# Design review: a minibinder against fungal oxidation resistance protein 1

The starting design was an 89-residue helical minibinder, modelled with its fourth helix lying across strands and loops of oxidation resistance protein 1 from Fungi incertae sedis. All structures and outcomes here were computed, so the verdicts reflect predicted interfaces rather than measured affinities.

Target sequence: MHHIHITLQVRPYIPRRYRVASSWKLLYSLDQHGVSLYTLYSLTRDYDGPCILIIKDAENHVYGAYLSHTLACQHNVYYGTGECFLWKLTSDHIHPCNKEDQQKQQQQHHIAPKIKVFPWTGKNDYMILCNSDFIAIGGGEGRFGLWLNSDLEKGYSTTCPTFDNECLASKPQFQCMELEVWGLVS

Starting design: MSDRSLAERAVARFDEVMREGGDSLENVIRAFKAAFEVIREGAEPEDRPESLKLAAQALIERFRRAGDSFLAAIVADAHLNIDQKLREQ

Here is the predicted structure of the unmutated complex.
């Protein structure tokens, strides 16, 4: 349950039908189930509904996606609906100019991060692309909004036509340290 | 020319563009588009999807075997983008 509070931050942006009557359960995590895309697909196979993907990278940035459908191994076909979106947690950037500003930054650990959401643009229908070798969310023109390899370790993020998102990480290539997939209880 | 022979020529064109322009993400897309031009010129419109599919599959399999799953994903996306445009006509 490390990141269940993220489901609350994402909740205002999900379809209304899921906000009122739903609670979220953990379907998969690297910590509990090990590093395996095959295991992720196996544990989500019998789940039918939307999910929240949460990633924390090696630089402690947190981001992910809301998906209209769970991650499922397909034969190179995009799926999902325009209810999908990408999101990232952000914090205000303060450029320290003196000792007082540096002390304020040391005390900023009590400031909650804000969420930034990148909804469907309508430019394409390239929501989710998953096979045995990778998962990708958002695509087009050879650009992926969020991409992860089969070891769920190496990732890539850039702007893509589907969501017109920012790079979700600090750099296009990132190392995934924590990954969770959450689904609806009812 | 058979679909497989045409696909092999398209893959050769892909490799030529990759050698000339390097391995940037933009050049991978450019290389695949150049491969498609070989197919467009060498096949009737109704035969282009099959030749394109064969070329894409060969490149994806080659990148998978080389451990380059990201480049395989780039080719998969580029193939799906072009295939959708072919079906919209």
């Amino acid at each position: 349950m490390h990141h269940i509070h993220i489901t609350l931050q994402v909740r205002p942006y999900i379809p209304r039908r899921y906000r009122v009557a739903s609670s979220w359960k953990l379907l998969y995590s690297l910590d509990q189930h090990g590093v395996s895309l095959y295991t992720l697909y196996s544990l989500t196979r019998d789940y039918d509904g939307p999910c929240i993907l949460i990633i924390k990278d090696a630089e402690n940035h947190v981001y992910g996606a809301y998906l209209s459908h769970t991650l499922a191994c397909q034969h190179n076909v995009y799926y999902g609906t325009g209810e999908c979106f990408l999101w990232k947690l952000t914090s205000d950037h303060i450029h320290p100019c003196n000792k007082e500003d540096q002390q304020k930054q040391q005390q900023q650990h009590h400031i909650a991060p804000k969420i930034k959401v990148f909804p469907w643009t309508g430019k394409n229908d390239y929501m989710i692309l998953c096979n045995s070798d990778f998962i990708a969310i958002g695509g087009g023109e050879g650009r992926f909004g969020l991409w992860l390899n089969s070891d769920l370790e190496k990732g890539y993020s850039t702007t893509c036509p589907t969501f017109d998102n920012e790079c979700l990480a600090s750099k296009p290539q990132f190392q995934c340290m924590e990954l969770e997939v959450w689904g609806l209880v009812s | 020319m058979s679909d497989r022979s045409l696909a092999e020529r398209a893959v050769a064109r892909f490799d030529e563009v990759m050698r000339e322009g390097g391995d940037s993400l933009e050049n991978v897309i450019r290389a695949f588009k150049a491969a498609f031009e070989v197919i467009r010129e060498g096949a009737e419109p109704e035969d282009r999807p099959e030749s394109l599919k064969l070329a894409a599959q060969a490149l994806i399999e080659r990148f998978r075997r080389a451990g380059d799953s990201f480049l395989a994903a780039i080719v998969a996306d580029a193939h799906l983008n072009i295939d959708q445009k072919l079906r919209e006509q």

On binder helix 4, Phe70 and Ala73 sat against an aromatic patch formed by the target's Phe134, Phe144, Trp147 and Tyr156. Binder Asp77 hydrogen-bonded to target Tyr78 and to the backbone of the target's glycine-rich loop at Gly140, Glu141 and Gly142. Farther along, binder Leu80 met target Asn76 and Tyr78, while Asn81 and Gln84 hydrogen-bonded to target Tyr126. From helix 2, Ile29 touched target Gly142, and from helix 3, Arg64 formed a salt bridge with target Asp133.

Each mutant was compared with its parent, the best design at that point.

## The contact face of helix 4

The first mutant combined L25Y, A73Y and D77I, and predicted binding went sharply downward. No reliable pose emerged. Binder Leu25, on helix 2, had made no steady contact, so suspicion fell on the other mutations: tyrosine probably crowded the aromatic patch, and isoleucine could not accept the loop's hydrogen bonds.

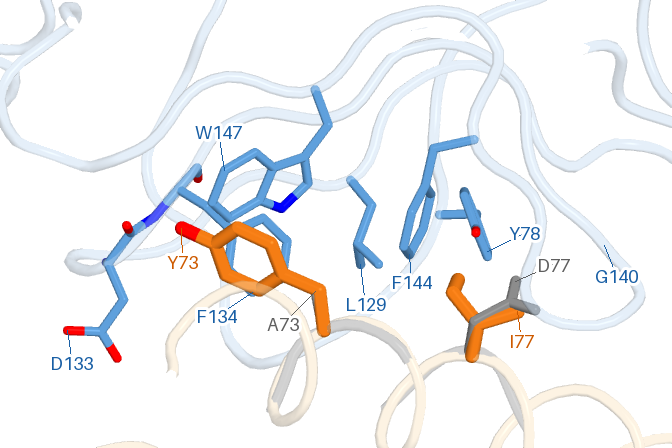
D77I and A73Y laid onto the parent's pose near target Tyr78, Phe134 and Phe144, with old side chains gray, new ones orange and target residues blue. Throughout, dashed lines are the polar contacts of just the one model drawn; some don't hold up in repeat predictions, and the text doesn't count them.

I29M, F70Y and D77G were likely, relative to the parent, to be highly detrimental to binding. The complex could not be modelled with confidence. Glycine removed the binder's loop-binding carboxylate and tends to destabilize helices, although its effect was not separated from the others.

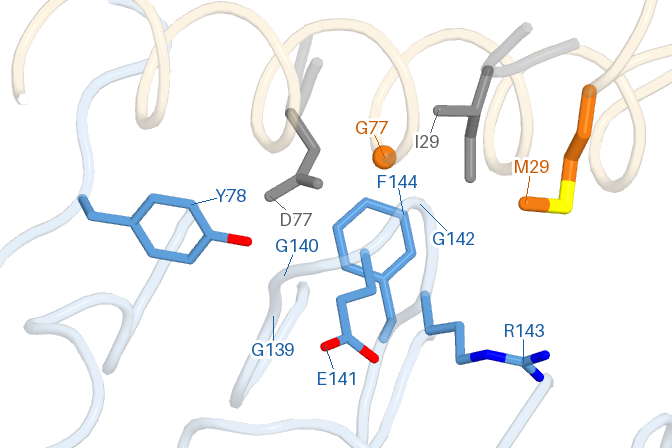
D77G and I29M beside target Tyr78 and the loop from Gly139 to Phe144.

Predicted binding with S69Y and I74F worsened greatly, and the binder's placement became uncertain. Binder Ser69 had only grazed the surface around target Trp147, while Ile74 had rested on target Gly142 and Phe144. There may have been too little room for one or both new rings.

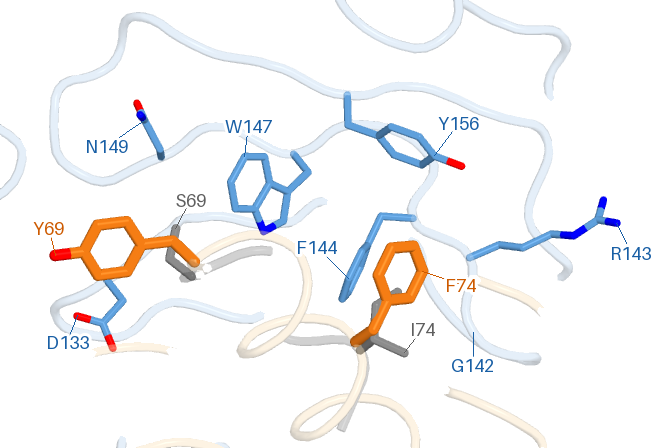
I74F and S69Y near target Gly142, Phe144, Trp147 and Asn149.

R64K, F70L and Q84R reduced modelled target engagement. Binder Lys64 kept the salt bridge and Leu70 kept the aromatic partners. Arg84 traded the hydrogen bond to target Tyr126 for a salt bridge with target Asp125. Elsewhere, binder Ser69 gained contact with target Trp147, and Asn81 lost its bond to the target backbone. The lost hydrogen bonds may have outweighed the gains.

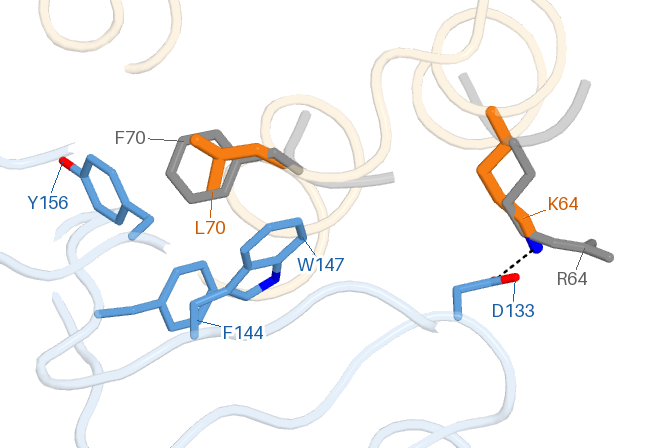
F70L and R64K with target Asp133, Phe144, Trp147 and Tyr156.

## Target Tyr126 and the neighboring surface

For L25P, K33L and N81T, the computed binding verdict was neutral, and the starting design remained the parent. Neither helix 2 position made steady contact before or after. Binder Thr81 still leaned on target Tyr126 without asparagine's hydrogen bonds, and Leu80 lost target Asn76, suggesting that these interactions were dispensable here.

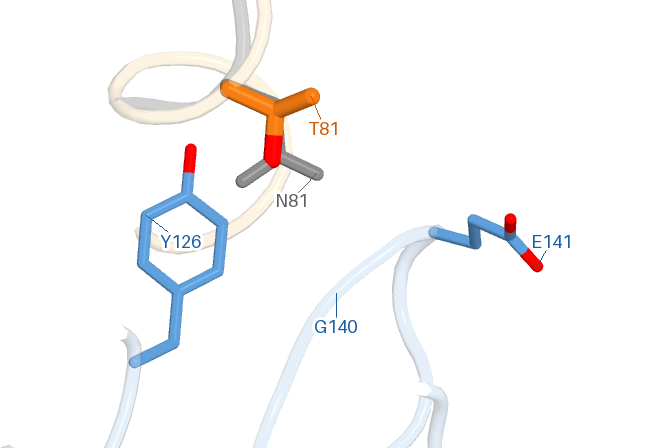
N81T beside target Tyr126, Gly140 and Glu141.

With D77M and N81I, the binder was predicted to bind far less avidly, and no dependable pose was found. Both mutations replaced hydrogen-bonding side chains with hydrophobic ones. Since the previous mutant had tolerated losing the bonds of binder Asn81, Asp77 seemed the costlier loss.

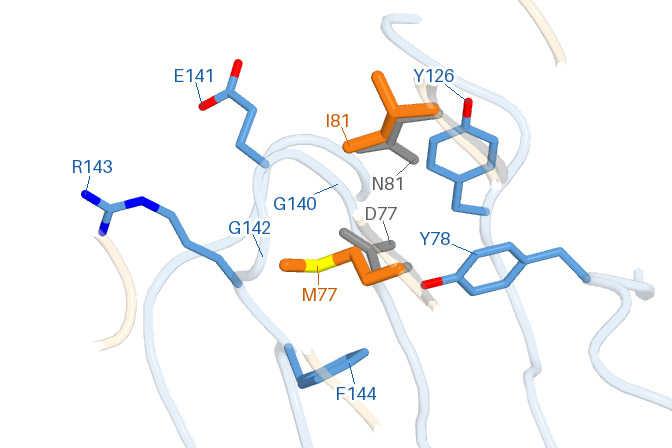
D77M and N81I laid onto the parent's pose near target Tyr78, Tyr126 and Glu141.

F70H, N81M and Q84F sent predicted binding steeply downward, leaving no trustworthy complex to inspect. Histidine offered a more polar ring to the aromatic patch, while methionine and phenylalanine gave up the hydrogen bonds to target Tyr126. Either change in chemistry could have contributed.

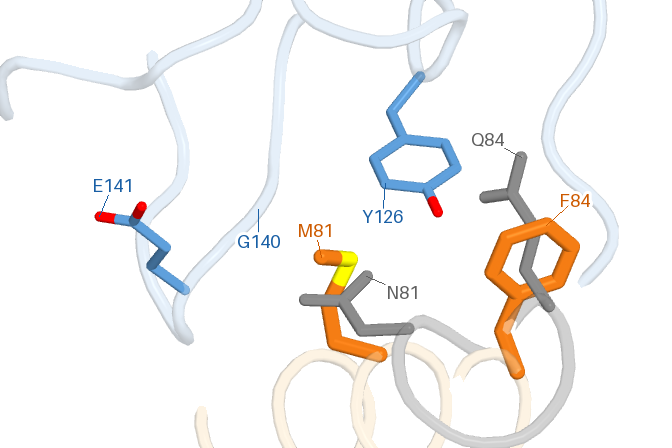
N81M and Q84F with target Tyr126, Gly140 and Glu141.

R64K with A73N was expected to be strongly detrimental to binding, and its pose was unresolved. Binder Lys64 had preserved the salt bridge earlier, which pointed toward Asn73. A larger, polar side chain plausibly fitted poorly where alanine had nestled against target Phe134, Phe144 and Trp147.

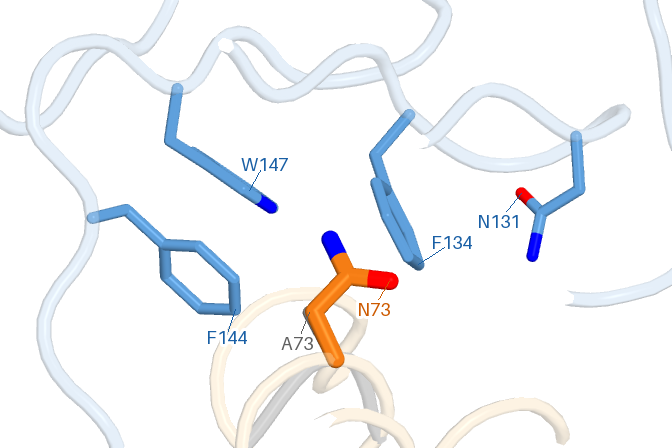
A73N laid onto the parent's pose among target Asn131, Phe134, Phe144 and Trp147.

## The glycine-rich loop and the aromatic patch

Modelled binding with R64H, D77Y and N81I worsened severely, with no convincing placement. Histidine, usually uncharged, was a doubtful partner for target Asp133, and isoleucine could not hydrogen-bond to target Tyr126. Tyrosine was probably too bulky to take aspartate's place against the loop.

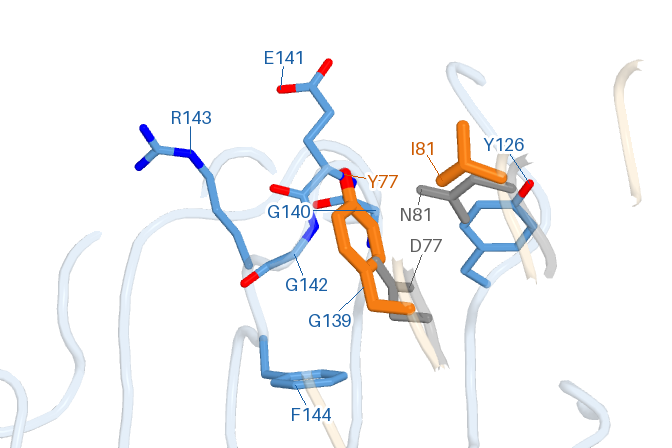
D77Y and N81I laid onto the parent's pose by target Tyr126 and Gly139 through Phe144.

R64K, D77Q and N81H reduced predicted engagement relative to the parent. Binder Lys64 retained the salt bridge and His81 hydrogen-bonded to target Tyr126, though Gln84 no longer packed against that ring. Binder Gln77 reached the backbone of target Gly142 and Arg143 but gave up the bonds to Tyr78, Gly140 and Glu141. A neutral amide appeared to be only a partial substitute for the carboxylate.

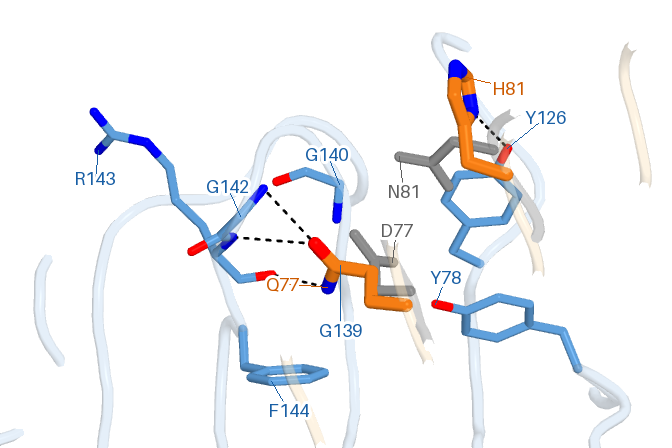
D77Q and N81H with target Tyr78, Tyr126, Gly142 and Arg143.

For P49R, F70L and I74Q, the predicted binding verdict was favorable, and this mutant became the parent. Binder position 49, on helix 3, had no steady contact either way. Leu70 kept target Phe144, Trp147 and Tyr156, while Gln74 merely brushed the loop that isoleucine had packed against. Binder Leu25 gained target Arg143, Ser69 gained target Trp147, and Asn81 lost its hydrogen bond to target Tyr126. These shifts did not clearly explain the gain, and F70L had also appeared in a poorer mutant.

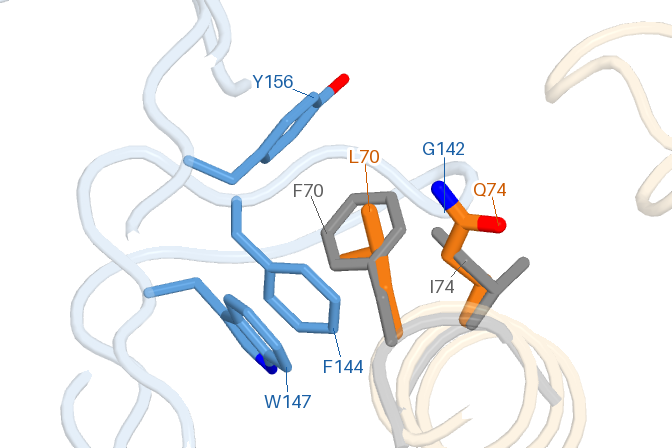
F70L and I74Q against target Gly142, Phe144, Trp147 and Tyr156.

With R64N, Q74T and D77Y, the binder was expected to bind much less avidly than its new parent. It could not be placed reliably. Binder Gln74 had made little contact, so the likelier causes were the loss of the charge facing target Asp133 and of the carboxylate facing the loop.

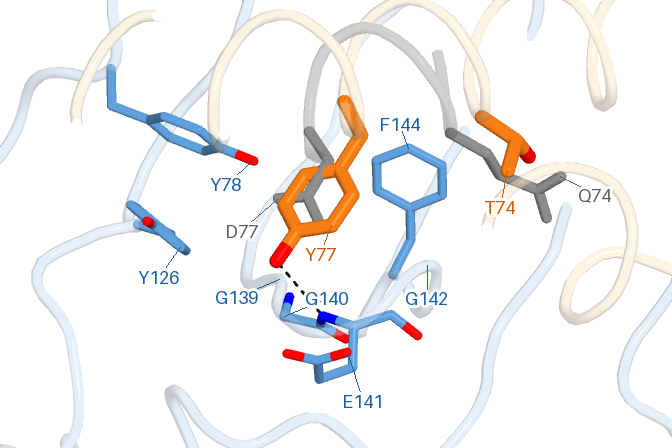
D77Y and Q74T near target Tyr78, Gly140, Gly142 and Phe144.

L25S and D77E moved predicted binding downward. Binder Glu77 kept aspartate's hydrogen-bond partners, and Ser25 exchanged loop packing for a hydrogen bond to target Tyr156. Binder Glu26 gained a salt bridge with target Arg143, but Leu70 lost target Phe144 and Arg64 packed less closely against target Asp133. The longer acid may have held the loop at the price of displacing other contacts.

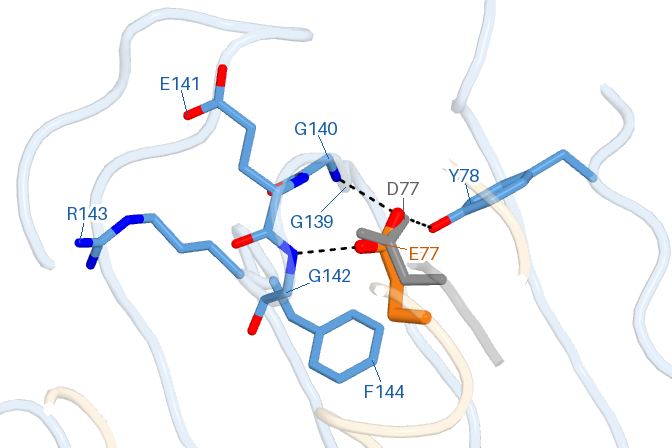
D77E with target Tyr78 and the loop from Gly139 to Phe144.

S69D and Q74M were predicted to be very detrimental to binding. Binder Asp69 still touched target Trp147, and Met74 settled on target Gly142. However, binder Leu25 left the loop and Asp77 lost its bond to the backbone of target Glu141. A new negative charge near target Asp133 may also have been unwelcome.

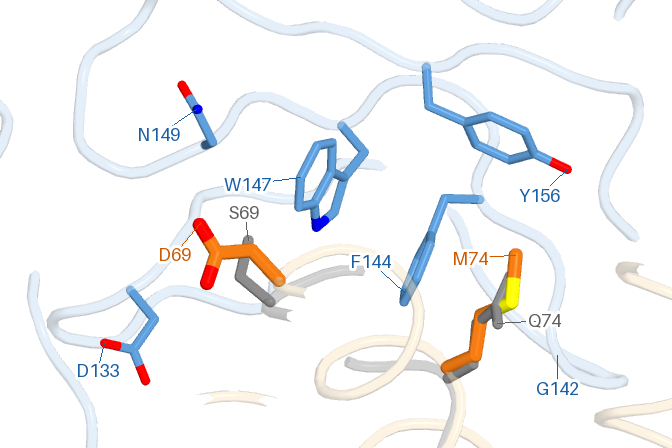
S69D and Q74M near target Asp133, Gly142 and Trp147.

## Helix 4 and the adjoining helix 2

Computed binding with A76L and A78L improved, and both mutations were carried into the next parent. Binder Ala76 had scarcely reached target Asn76, whereas Leu76 packed against it and target Leu129. Binder Leu78 met target Glu141 and Gly142, where alanine had made no steady contact. Helix 2 contacts also rearranged: Leu25 moved from the loop to target Tyr156, while Glu26 and Ile29 engaged target Arg143. The leucines probably filled spare room along the interface edges, though neither was tested alone.

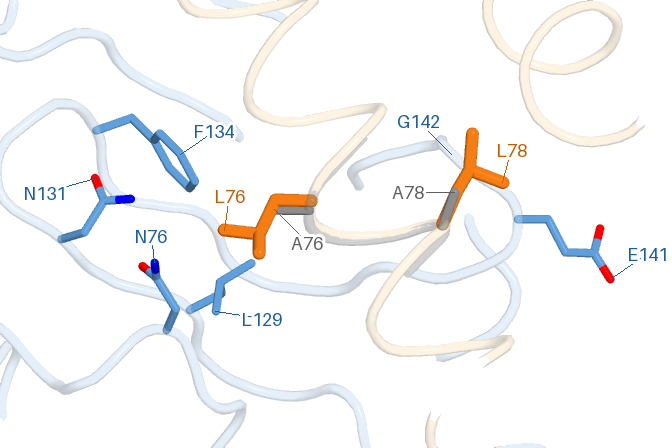
A76L and A78L with target Asn76, Leu129, Glu141 and Gly142.

L25K and I29E left predicted engagement comparable to that of the parent, which was retained. Binder Lys25 still lay against target Tyr156. Glu29 gave up isoleucine's contacts and sat near the like-charged target Glu141, and binder Glu26 lost its salt bridge. New packing between binder Gln74 and target Gly142 may have compensated, but the contacts did not fully explain the tolerance.

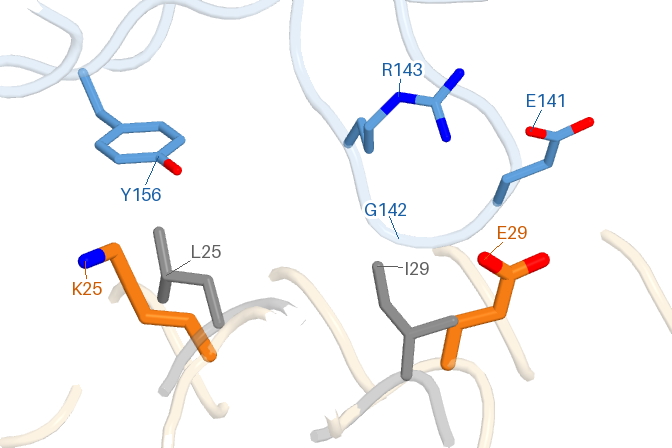
I29E and L25K near target Glu141, Gly142, Arg143 and Tyr156.

For L25F and L78N, the modelled binding verdict was unfavorable. Binder Phe25 lay on target Gly142 and Arg143 instead of Tyr156, and binder Ile29 lost its contact with that arginine. Asn78 only skimmed the loop that leucine had covered. This fitted a useful role for binder Leu78, without isolating it.

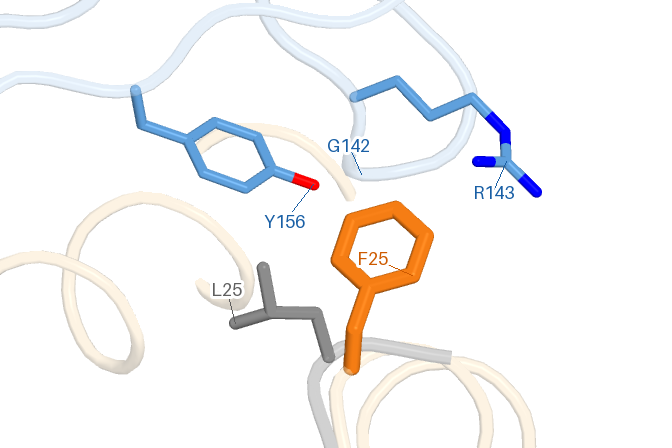
L25F beside target Gly142, Arg143 and Tyr156.

With E26R and A73I, the binder was predicted to bind far less avidly. The charge reversal removed the salt bridge with target Arg143, while binder Ile29 lost its loop contacts and Leu25 shifted from target Tyr156 to Gly142. Binder Ile73 touched the same aromatic rings as alanine, but its bulk may have wedged the proteins apart. Because losing the salt bridge had been tolerated earlier, Ile73 was the stronger suspect.

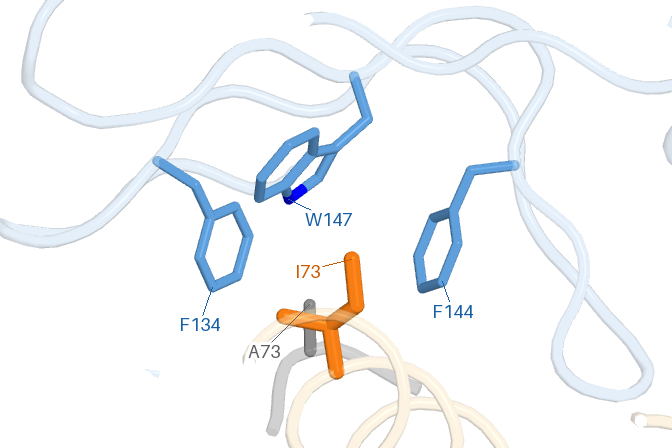
A73I against target Phe134, Phe144 and Trp147.

## The interface as a whole

The best design was the parent established by A76L and A78L, which also carried P49R, F70L and I74Q. Its predicted binding was far better than the start's, and its interface was modelled with confidence. In this complex, binder Gln74 hydrogen-bonded to the backbone of target Gly142.

Final design: MSDRSLAERAVARFDEVMREGGDSLENVIRAFKAAFEVIREGAEPEDRRESLKLAAQALIERFRRAGDSLLAAQVLDLHLNIDQKLREQ

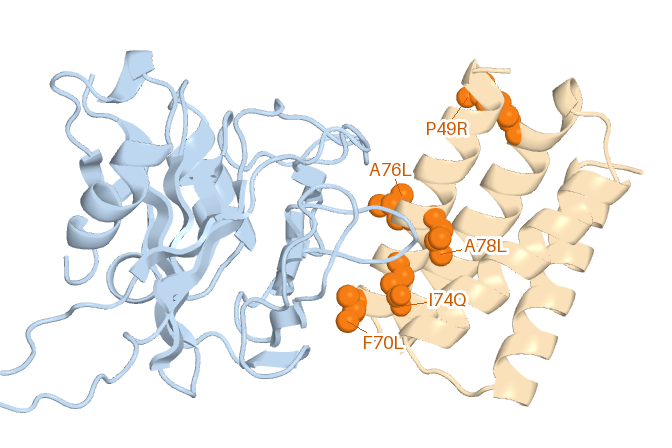
The whole final complex, with the target pale blue, the binder pale orange and side chains that differ from the start as orange spheres.

The predictions favored a core of binder Asp77, bonded to target Tyr78 and the glycine-rich loop, and a small Ala73 against the aromatic patch. Every mutant that replaced either fared worse, even with glutamate at 77, although each carried other mutations too.

Around that core, the favored binder combination had leucine at 70 on the aromatic rings, glutamine at 74 by the loop, and leucines at 76 and 78 on the flanks. It kept Arg64 opposite target Asp133, Leu80 on target Tyr78 and Gln84 at target Tyr126. Binder positions 25, 29, 33 and 81 tolerated some change. With the same caution about combined mutations, the predictions argued against tyrosine or aspartate at 69, polar rings at 70, and above all against enlarging Ala73 or replacing Asp77.